Sequence variants of a minibinder against a ribbon-helix-helix protein of the CopG family

The target was a ribbon-helix-helix protein of the CopG family, or one domain of it. All structures and binding effects described here were computed; none was measured in a laboratory.

Target sequence: MKKIIEGRVYNTETAKLLGEYSYSNRTDINYYSEKLYRTKSGAYFLYGEGGPASRYSKQVEQNRWTGGEEIRAMSPQGARAWAEEHLDADKYAEIFGEPEEAGDERVALNLTISAATKAKLEKMREDTGKSMSQIVEDMILAE

Starting binder sequence: QYEFTITDEEMELARRIYEANGGKGPAELKPIEDPDDPEEREEFAAAFARYAMRVIAKIRALQ

A model of the two together, with the target as the first chain:
Amino acid sequence: MKKIIEGRVYNTETAKLLGEYSYSNRTDINYYSEKLYRTKSGAYFLYGEGGPASRYSKQVEQNRWTGGEEIRAMSPQGARAWAEEHLDADKYAEIFGEPEEAGDERVALNLTISAATKAKLEKMREDTGKSMSQIVEDMILAE
Amino acid sequence: QYEFTITDEEMELARRIYEANGGKGPAELKPIEDPDDPEEREEFAAAFARYAMRVIAKIRALQ
Repeated sequence: MKKIIEGRVYNTETAKLLGEYSYSNRTDINYYSEKLYRTKSGAYFLYGEGGPASRYSKQVEQNRWTGGEEIRAMSPQGARAWAEEHLDADKYAEIFGEPEEAGDERVALNLTISAATKAKLEKMREDTGKSMSQIVEDMILAE
Repeated sequence: QYEFTITDEEMELARRIYEANGGKGPAELKPIEDPDDPEEREEFAAAFARYAMRVIAKIRALQ
């Protein structure tokens, strides 16, 4: 299937299939199938199809529905959310890399520090690729 | 393409079942918060149609 959305081409025949999920089978009016794709340029989209009682339903008359299909452009965050809901952990990690291990509740910490200290933290961020929060936590936990 | 049709009588039966359950349906069938909002009404109508189709399909399968 090929669709143009906001001047950009989305084509299931040329894009990379990343993962898929289906609910029930084609004899079920609730049936649906979804496939997550990535274009060659790195844009995500979802191809979905399903029966007359699925979200892909098309109303053709009063009290008459048919199955349908669609392509939806997806943000990287939307693609991750879809994969979290529908794919197992190994498949998710294959697509997006291994996520961070679950940890303690994150809270905001508001600090005032010297300009010299801040500049050193910024350099460490640039040198390591870590966030300032990660750098501070790693220093504390290294003890 | 798979088509599904319900009669006016079947639609009314689905409505009676929904009301008998105290207006509680599946999670996707959210009660209308603003009855004057046309978007909410359209979303509810579409979700209710899917609910009605499921109910009627189950009733037909028992017969």

1. The first variant, p.Tyr2Arg/p.Phe4Thr/p.Arg50Ile/p.Arg54Met, was built on the starting design, the best design so far at that point. In the binder's N-terminal segment, Tyr2 and Phe4 both lay against target Ile29 and Pro52. On its second helix, Arg50 packed against target Ala53 and Ser54, and Arg54 hydrogen-bonded to Asn30 and to the backbone of Ala53. Variant p.Tyr2Arg/p.Phe4Thr/p.Arg50Ile/p.Arg54Met -> predicted affinity: large loss. It was set aside. The model gave no reliable placement for the new side chains. The loss of two aromatic rings from an apolar patch may have contributed, but the four effects cannot be separated.

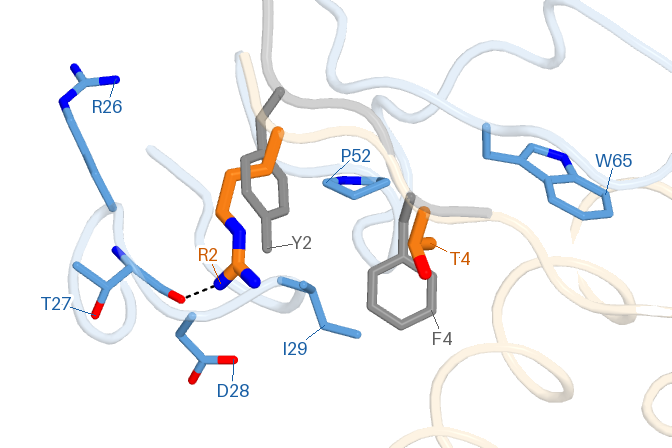
Close-up of p.Tyr2Arg and p.Phe4Thr with target residues Ile29, Pro52 and Trp65, the old side chains in gray, the new ones in orange and the target in blue. Only one of the repeated predictions is pictured each time, with dashes for its possible hydrogen bonds; the description keeps to bonds found in a majority of the models.

2. The second variant, p.Phe4Met/p.Thr5Gln/p.Ala49Ile/p.Arg54His, again altered the starting design. Phe4 covered target Ile29 and Pro52, while its neighbor Thr5 made only marginal contact with Asn63 and Arg64. On the second helix, Ala49 sat against Trp65 and Arg54 bonded to Asn30. With these substitutions applied, contact with the target was predicted to weaken greatly, and the variant was not kept. No dependable pose was obtained. Added bulk at Ala49, close to the large Trp65, is one possible cause among four.

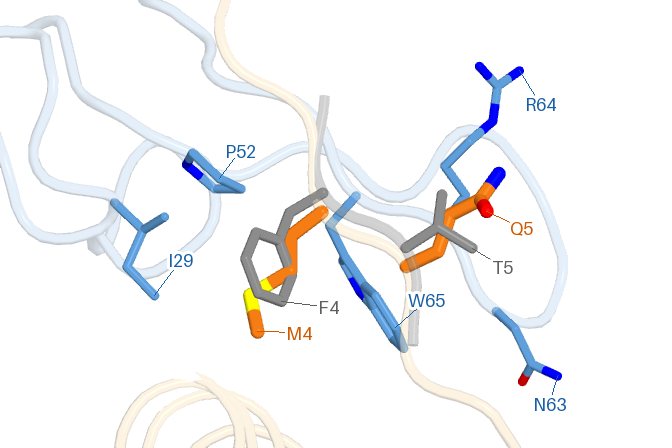
Close-up of p.Phe4Met and p.Thr5Gln with target residues Ile29, Pro52, Asn63, Arg64 and Trp65.

3. The third variant, p.Phe4Leu/p.Arg50Tyr, exchanged the strand residue over target Ile29 and Pro52 and the helix residue beside Ala53 and Ser54. Predicted standing of this substitution set against the best design so far: it underperformed, by a plain margin. The starting design was retained. The interface could not be placed with confidence. Leucine is apolar but lacks the flat ring of phenylalanine, which may have mattered, although the change at Arg50 was not tested separately.

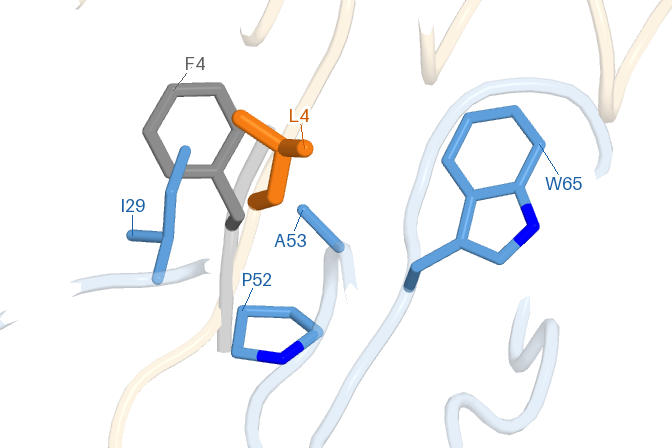
Close-up of p.Phe4Leu with target residues Ile29, Pro52, Ala53 and Trp65.

4. The fourth variant was p.Tyr2Val/p.Asp8Gln/p.Arg50His/p.Ala57Leu. Tyr2 packed on target Ile29 and Pro52, Asp8 at the start of the first helix hydrogen-bonded to Asn63, Arg50 lay on Ala53 and Ser54, and Ala57 only grazed Ile29. The binder bearing these four substitutions was predicted to stick to the target far worse than the best design so far, and it was dropped. With no trustworthy pose, the contacts do not show which substitution did the damage. One plausible factor was the loss of negative charge at Asp8.

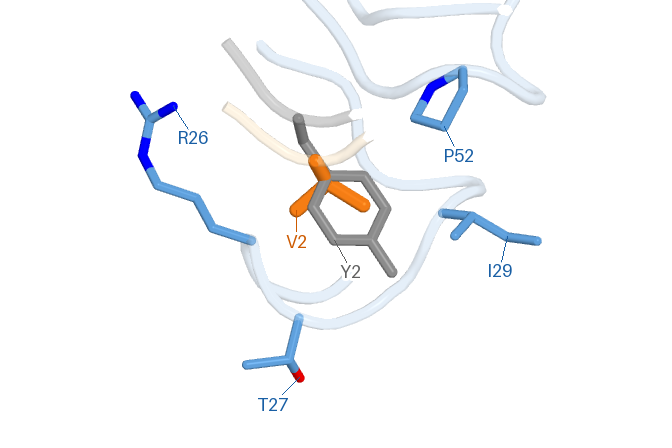
Close-up of p.Tyr2Val with target residues Ile29 and Pro52.

5. The fifth variant, p.Tyr2Asp/p.Thr5Ser, returned to the N-terminal segment, where Tyr2 packed on target Ile29 and Pro52 and Thr5 made slight contact with Asn63 and Arg64. Variant p.Tyr2Asp/p.Thr5Ser -> predicted affinity: gain. It became the best design so far. Asp2 kept the backbone pairing with Gly67 but gave up the packing on Ile29 and Pro52, while Ser5 now rested against Arg64. The lost packing makes the gain hard to explain from contacts, and the two substitutions were not separated.

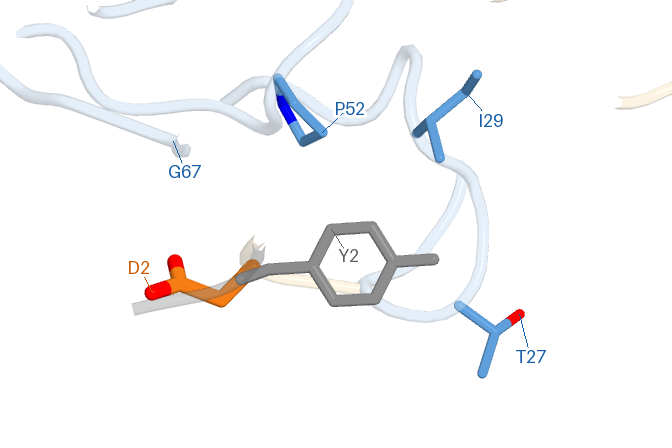
Close-up of p.Tyr2Asp with target residues Ile29, Pro52 and Gly67.

6. The sixth variant, p.Ile6Glu/p.Met53Phe, was built on that new best. Ile6, in the loop before the first helix, packed on target Asn63 and Trp65; Met53, on the second helix, packed on Pro52, Ala53 and Trp65. When both substitutions were applied, contact with the target was predicted to weaken greatly, so neither was carried forward. No confident arrangement emerged. A charged glutamate replacing an apolar side chain beside Trp65 may have been unfavorable, but the phenylalanine could equally have been responsible.

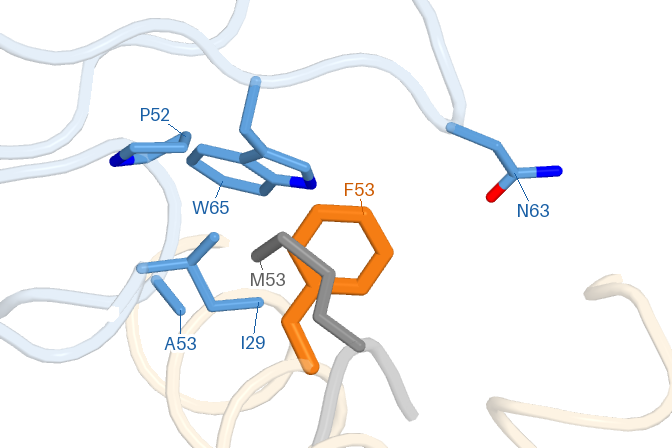
Close-up of p.Met53Phe with target residues Ile29, Pro52, Ala53, Asn63 and Trp65.

7. The seventh variant carried p.Met53Phe alone, again replacing the methionine that touched target Pro52, Ala53 and Trp65. Predicted standing against the best design so far: it underperformed by a wide margin, and Met53 was kept. This single substitution was therefore enough to produce a large predicted loss, though the model offered no reliable pose. The likeliest reason is shape: phenylalanine is bulkier and more rigid than the flexible methionine.

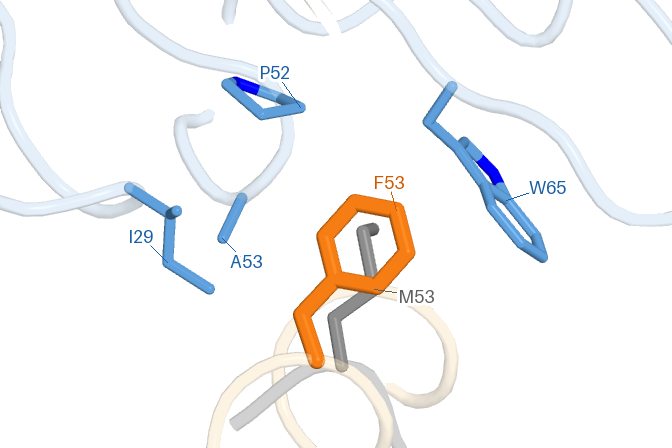
Close-up of p.Met53Phe with target residues Ile29, Pro52, Ala53 and Trp65.

8. The eighth variant was p.Glu3Asp/p.Met53Pro. Glu3, on the first strand, formed a salt bridge with target Arg64 and packed on Thr66; Met53 held its contacts with Pro52, Ala53 and Trp65. The binder bearing both substitutions was predicted to stick to the target far worse than the best design so far, and was rejected. Again no pose could be trusted. Proline commonly disrupts helices, which probably weighed heavily here, leaving the effect of the shorter acid at position 3 unresolved.

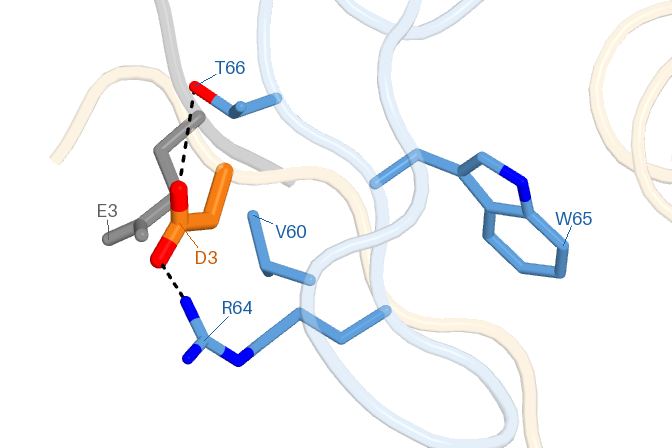
Close-up of p.Glu3Asp with target residues Arg64, Trp65 and Thr66.

9. The ninth variant, p.Ile6Asp/p.Asp8Tyr, changed the loop residue packed on target Asn63 and Trp65 and the helix residue hydrogen-bonded to Asn63. Variant p.Ile6Asp/p.Asp8Tyr -> predicted affinity: large loss. The previous best stood. No confident placement was found for either new side chain. The pair placed a charge where an apolar group had met Trp65 and removed the acid near Asn63; either change could have contributed.

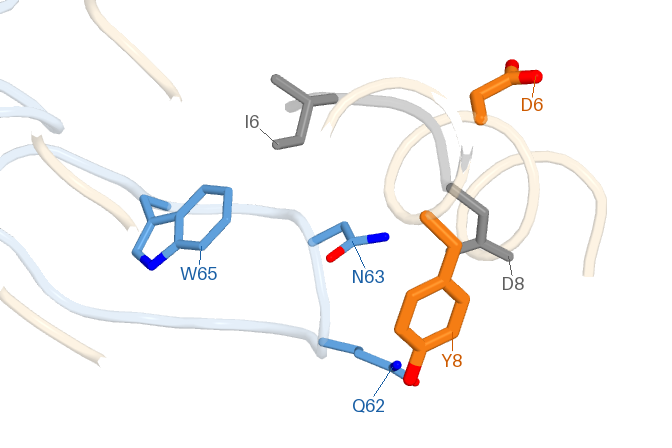
Close-up of p.Ile6Asp and p.Asp8Tyr, the variant laid onto the earlier design's pose, with target residues Gln62, Asn63 and Trp65.

10. The tenth variant, p.Ile6Leu/p.Glu28Asp, modified the same loop position, where Ile6 packed on target Asn63 and Trp65, and a distant loop residue, Glu28, with no steady target contact. With these substitutions applied, contact with the target was predicted to strengthen, and the variant became the best design so far. Leu6 kept its backbone pairing with Asn63 and its packing on Trp65 but no longer packed on Asn63. Asp28 still touched nothing steadily. The contacts give no clear reason for the gain.

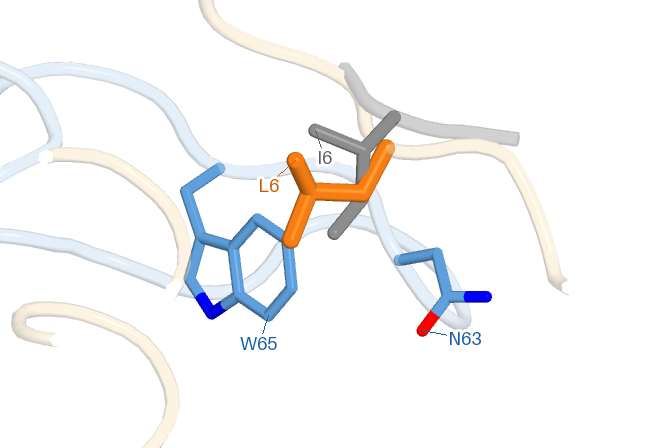
Close-up of p.Ile6Leu with target residues Asn63 and Trp65.

11. The eleventh variant made one substitution, p.Leu6Tyr, at the loop residue resting on target Trp65. Predicted standing against the best design so far: it outperformed it, and Tyr6 was carried forward. Tyr6 packed on both Asn63 and Trp65 and added a hydrogen bond to Trp65. Elsewhere, Arg50 gained hydrogen bonds to Ser57 and to the backbones of Ser54 and Ser57, while Arg54 lost its bond to Asn30. Tyrosine probably suited the site because it joins an aromatic ring to a polar hydroxyl.

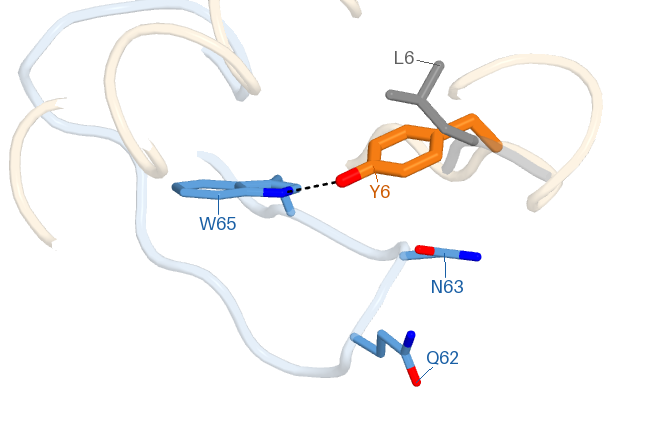
Close-up of p.Leu6Tyr with target residues Gln62, Asn63 and Trp65.

12. The twelfth variant was p.Glu3Arg/p.Ala49Ser. Glu3 formed the salt bridge with target Arg64, and Ala49 packed on Trp65. The binder bearing these substitutions was predicted to stick to the target far worse than the best design so far, and it was discarded. Arg3 now placed a positive charge near the positive Arg64, whereas Ser49 still packed on Trp65. Charge repulsion is the likely main cause, although the two substitutions were made together.

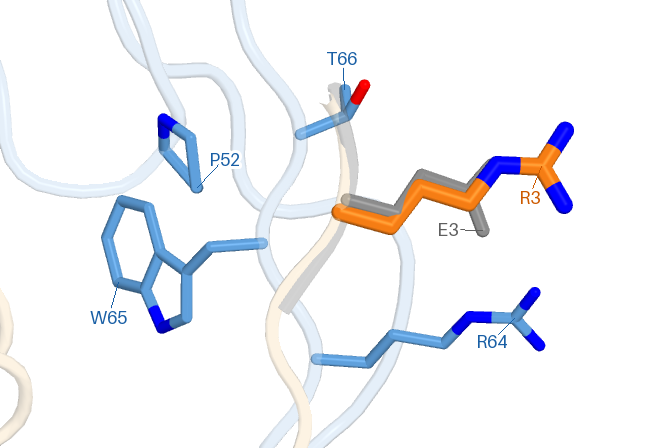
Close-up of p.Glu3Arg with target residues Pro52, Arg64, Trp65 and Thr66.

13. The thirteenth variant, p.Asp2Ser/p.Glu3Gln/p.Ala46Val/p.Arg54Gln, altered two N-terminal residues and two on the second helix. Asp2 paired through its backbone with target Thr66 and Gly67, Glu3 bridged to Arg64, Ala46 skirted Trp65, and Arg54 packed on Asn30. Variant p.Asp2Ser/p.Glu3Gln/p.Ala46Val/p.Arg54Gln -> predicted affinity: parity. It was not adopted. Ser2 kept the backbone bonds, Gln3 exchanged the salt bridge for a hydrogen bond, Val46 packed on Trp65, and Gln54 bonded to Asn30. Small gains and losses may have offset one another.

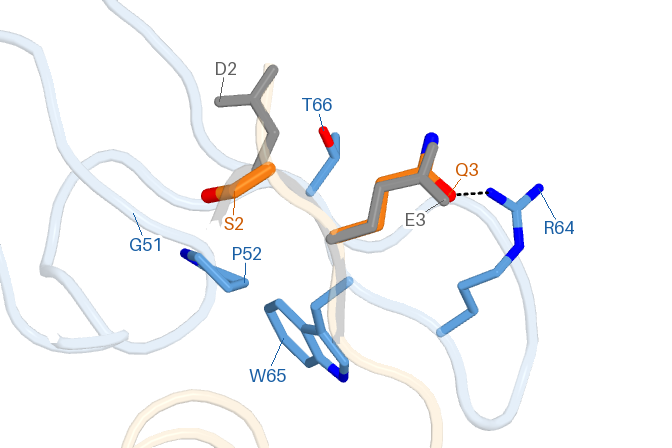
Close-up of p.Asp2Ser and p.Glu3Gln with target residues Pro52, Arg64, Trp65 and Thr66.

14. The fourteenth variant, p.Asp8Leu, tested alone the first-helix residue hydrogen-bonded to target Asn63. When it was applied, contact with the target was predicted to weaken greatly, and Asp8 was retained. Leu8 made no steady contact, and Arg50 lost its hydrogen bonds to Ser54 and Ser57, although Arg54 gained one to the backbone of Ala53. An apolar leucine side chain cannot hydrogen-bond to the polar Asn63, which probably explains part of the loss.

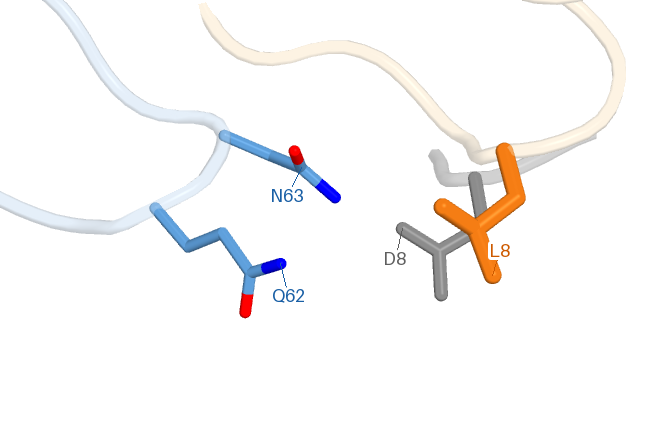
Close-up of p.Asp8Leu with target residues Gln62 and Asn63.

15. The fifteenth variant was p.Gly23Asn/p.Glu43Arg/p.Arg54Leu/p.Leu62Ala. Only Arg54, packed on target Asn30, had a steady contact; Gly23 in a loop and Glu43 and Leu62 on the second helix had none. Predicted standing against the best design so far: this set outperformed it and replaced it. Leu54 packed on Ile29 as well as Asn30, and Asp2 now packed on Pro52. Apolar contact with Ile29 may have helped, but the other three substitutions could also have contributed.

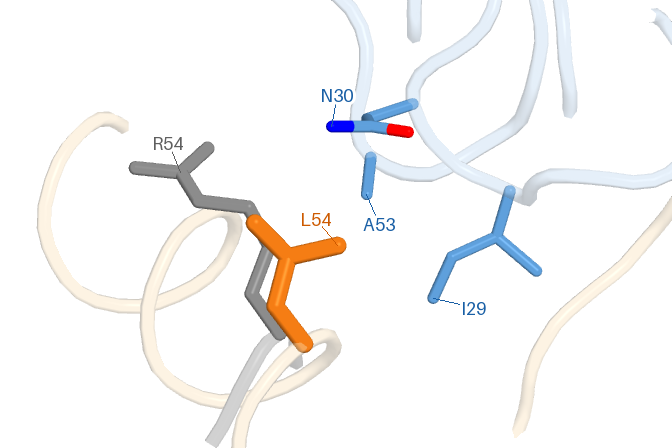
Close-up of p.Arg54Leu with target residues Ile29, Asn30 and Ala53.

16. The sixteenth variant, p.Ala46Arg, replaced a small second-helix residue at the edge of target Trp65. The binder bearing it was predicted to stick to the target about as well as the best design so far, which remained in place. Arg46 packed on Trp65 and hydrogen-bonded to the backbone of Ser57, but Arg50 lost its bonds to the backbones of Ser54 and Ser57, and Asp2 lost its packing on Pro52. The new contacts probably just replaced old ones.

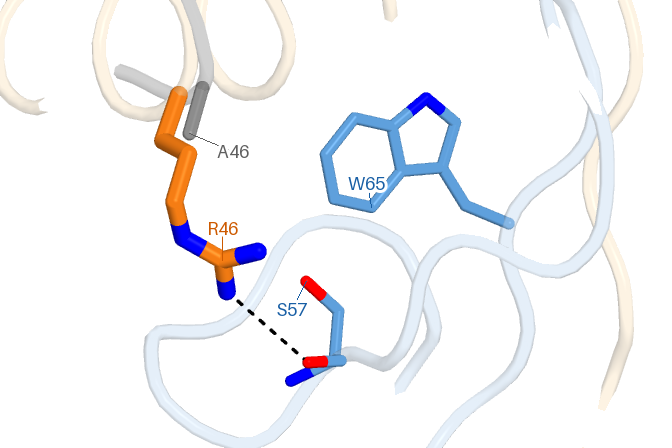
Close-up of p.Ala46Arg with target residues Ser57 and Trp65.

17. The seventeenth variant, p.Asp2Glu/p.Phe4Met, altered Asp2, which packed on target Pro52, and Phe4, which packed on Ile29 and Pro52. Variant p.Asp2Glu/p.Phe4Met -> predicted affinity: large loss. It was not carried forward. Met4 kept the contacts of Phe4, but Glu2 no longer packed on Pro52, and Tyr6 lost its hydrogen bond to Trp65. Loss of the aromatic ring may have mattered, yet the contacts alone do not account for so large a drop.

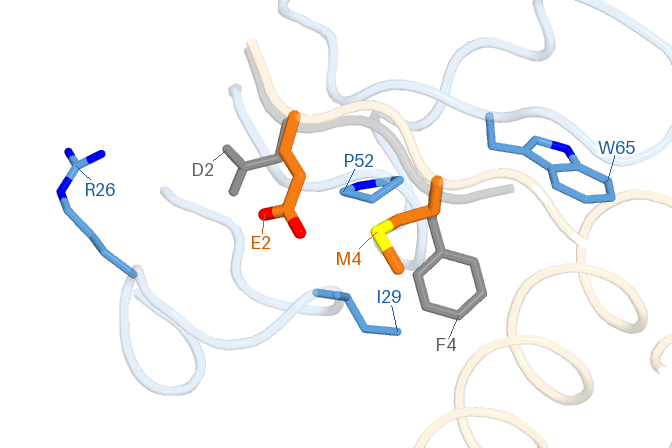
Close-up of p.Asp2Glu and p.Phe4Met with target residues Ile29, Pro52 and Trp65.

The best design overall was the fifteenth variant, predicted to bind far better than the starting design. Relative to that start it carried p.Tyr2Asp/p.Thr5Ser/p.Ile6Tyr/p.Gly23Asn/p.Glu28Asp/p.Glu43Arg/p.Arg54Leu/p.Leu62Ala.

Final binder sequence: QDEFSYTDEEMELARRIYEANGNKGPADLKPIEDPDDPEERERFAAAFARYAMLVIAKIRAAQ

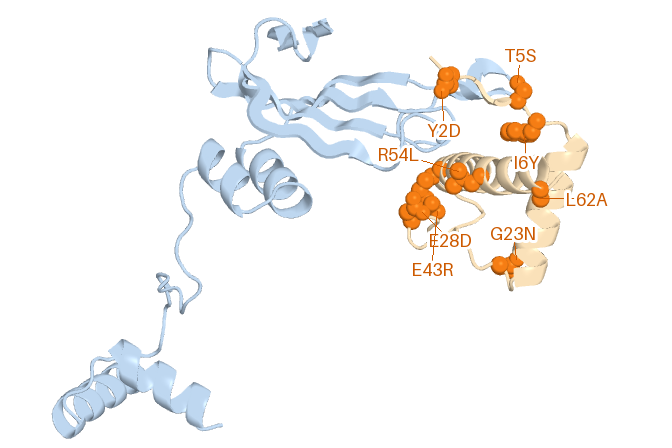
The whole final complex, with the target in pale blue, the binder in pale orange and the side chains that differ from the start as orange spheres.

What this target wants from a binder, as far as the predictions show, is an N-terminal segment and a second helix that together enclose Trp65, Ile29 and Pro52. Position 6 favored tyrosine, which met Trp65 with both a ring and a hydroxyl; acids there appeared only in losing pairs. Position 53 favored methionine: phenylalanine alone was costly, and proline failed in company. Position 4 favored phenylalanine over Ile29 and Pro52, since every variant that replaced it lost, though never as a single substitution.

Polar positions were equally particular. Position 8 favored aspartate facing Asn63, and leucine alone was strongly unfavorable. Position 3 favored a partner for Arg64: glutamate served well, glutamine was tolerated within a mixed set, and arginine is best avoided. Arginine at position 50 reached Ser54 and Ser57, and its replacements appeared only in losing combinations. Positions 2 and 54 were more permissive. Aspartate at 2 and leucine at 54 arrived in improved sets, but neither was isolated. Position 46 accepted arginine without net benefit. The predictions therefore favor keeping Phe4, Asp8, Arg50 and Met53, pairing an acid with Arg64, and placing an aromatic residue with a hydroxyl against Trp65.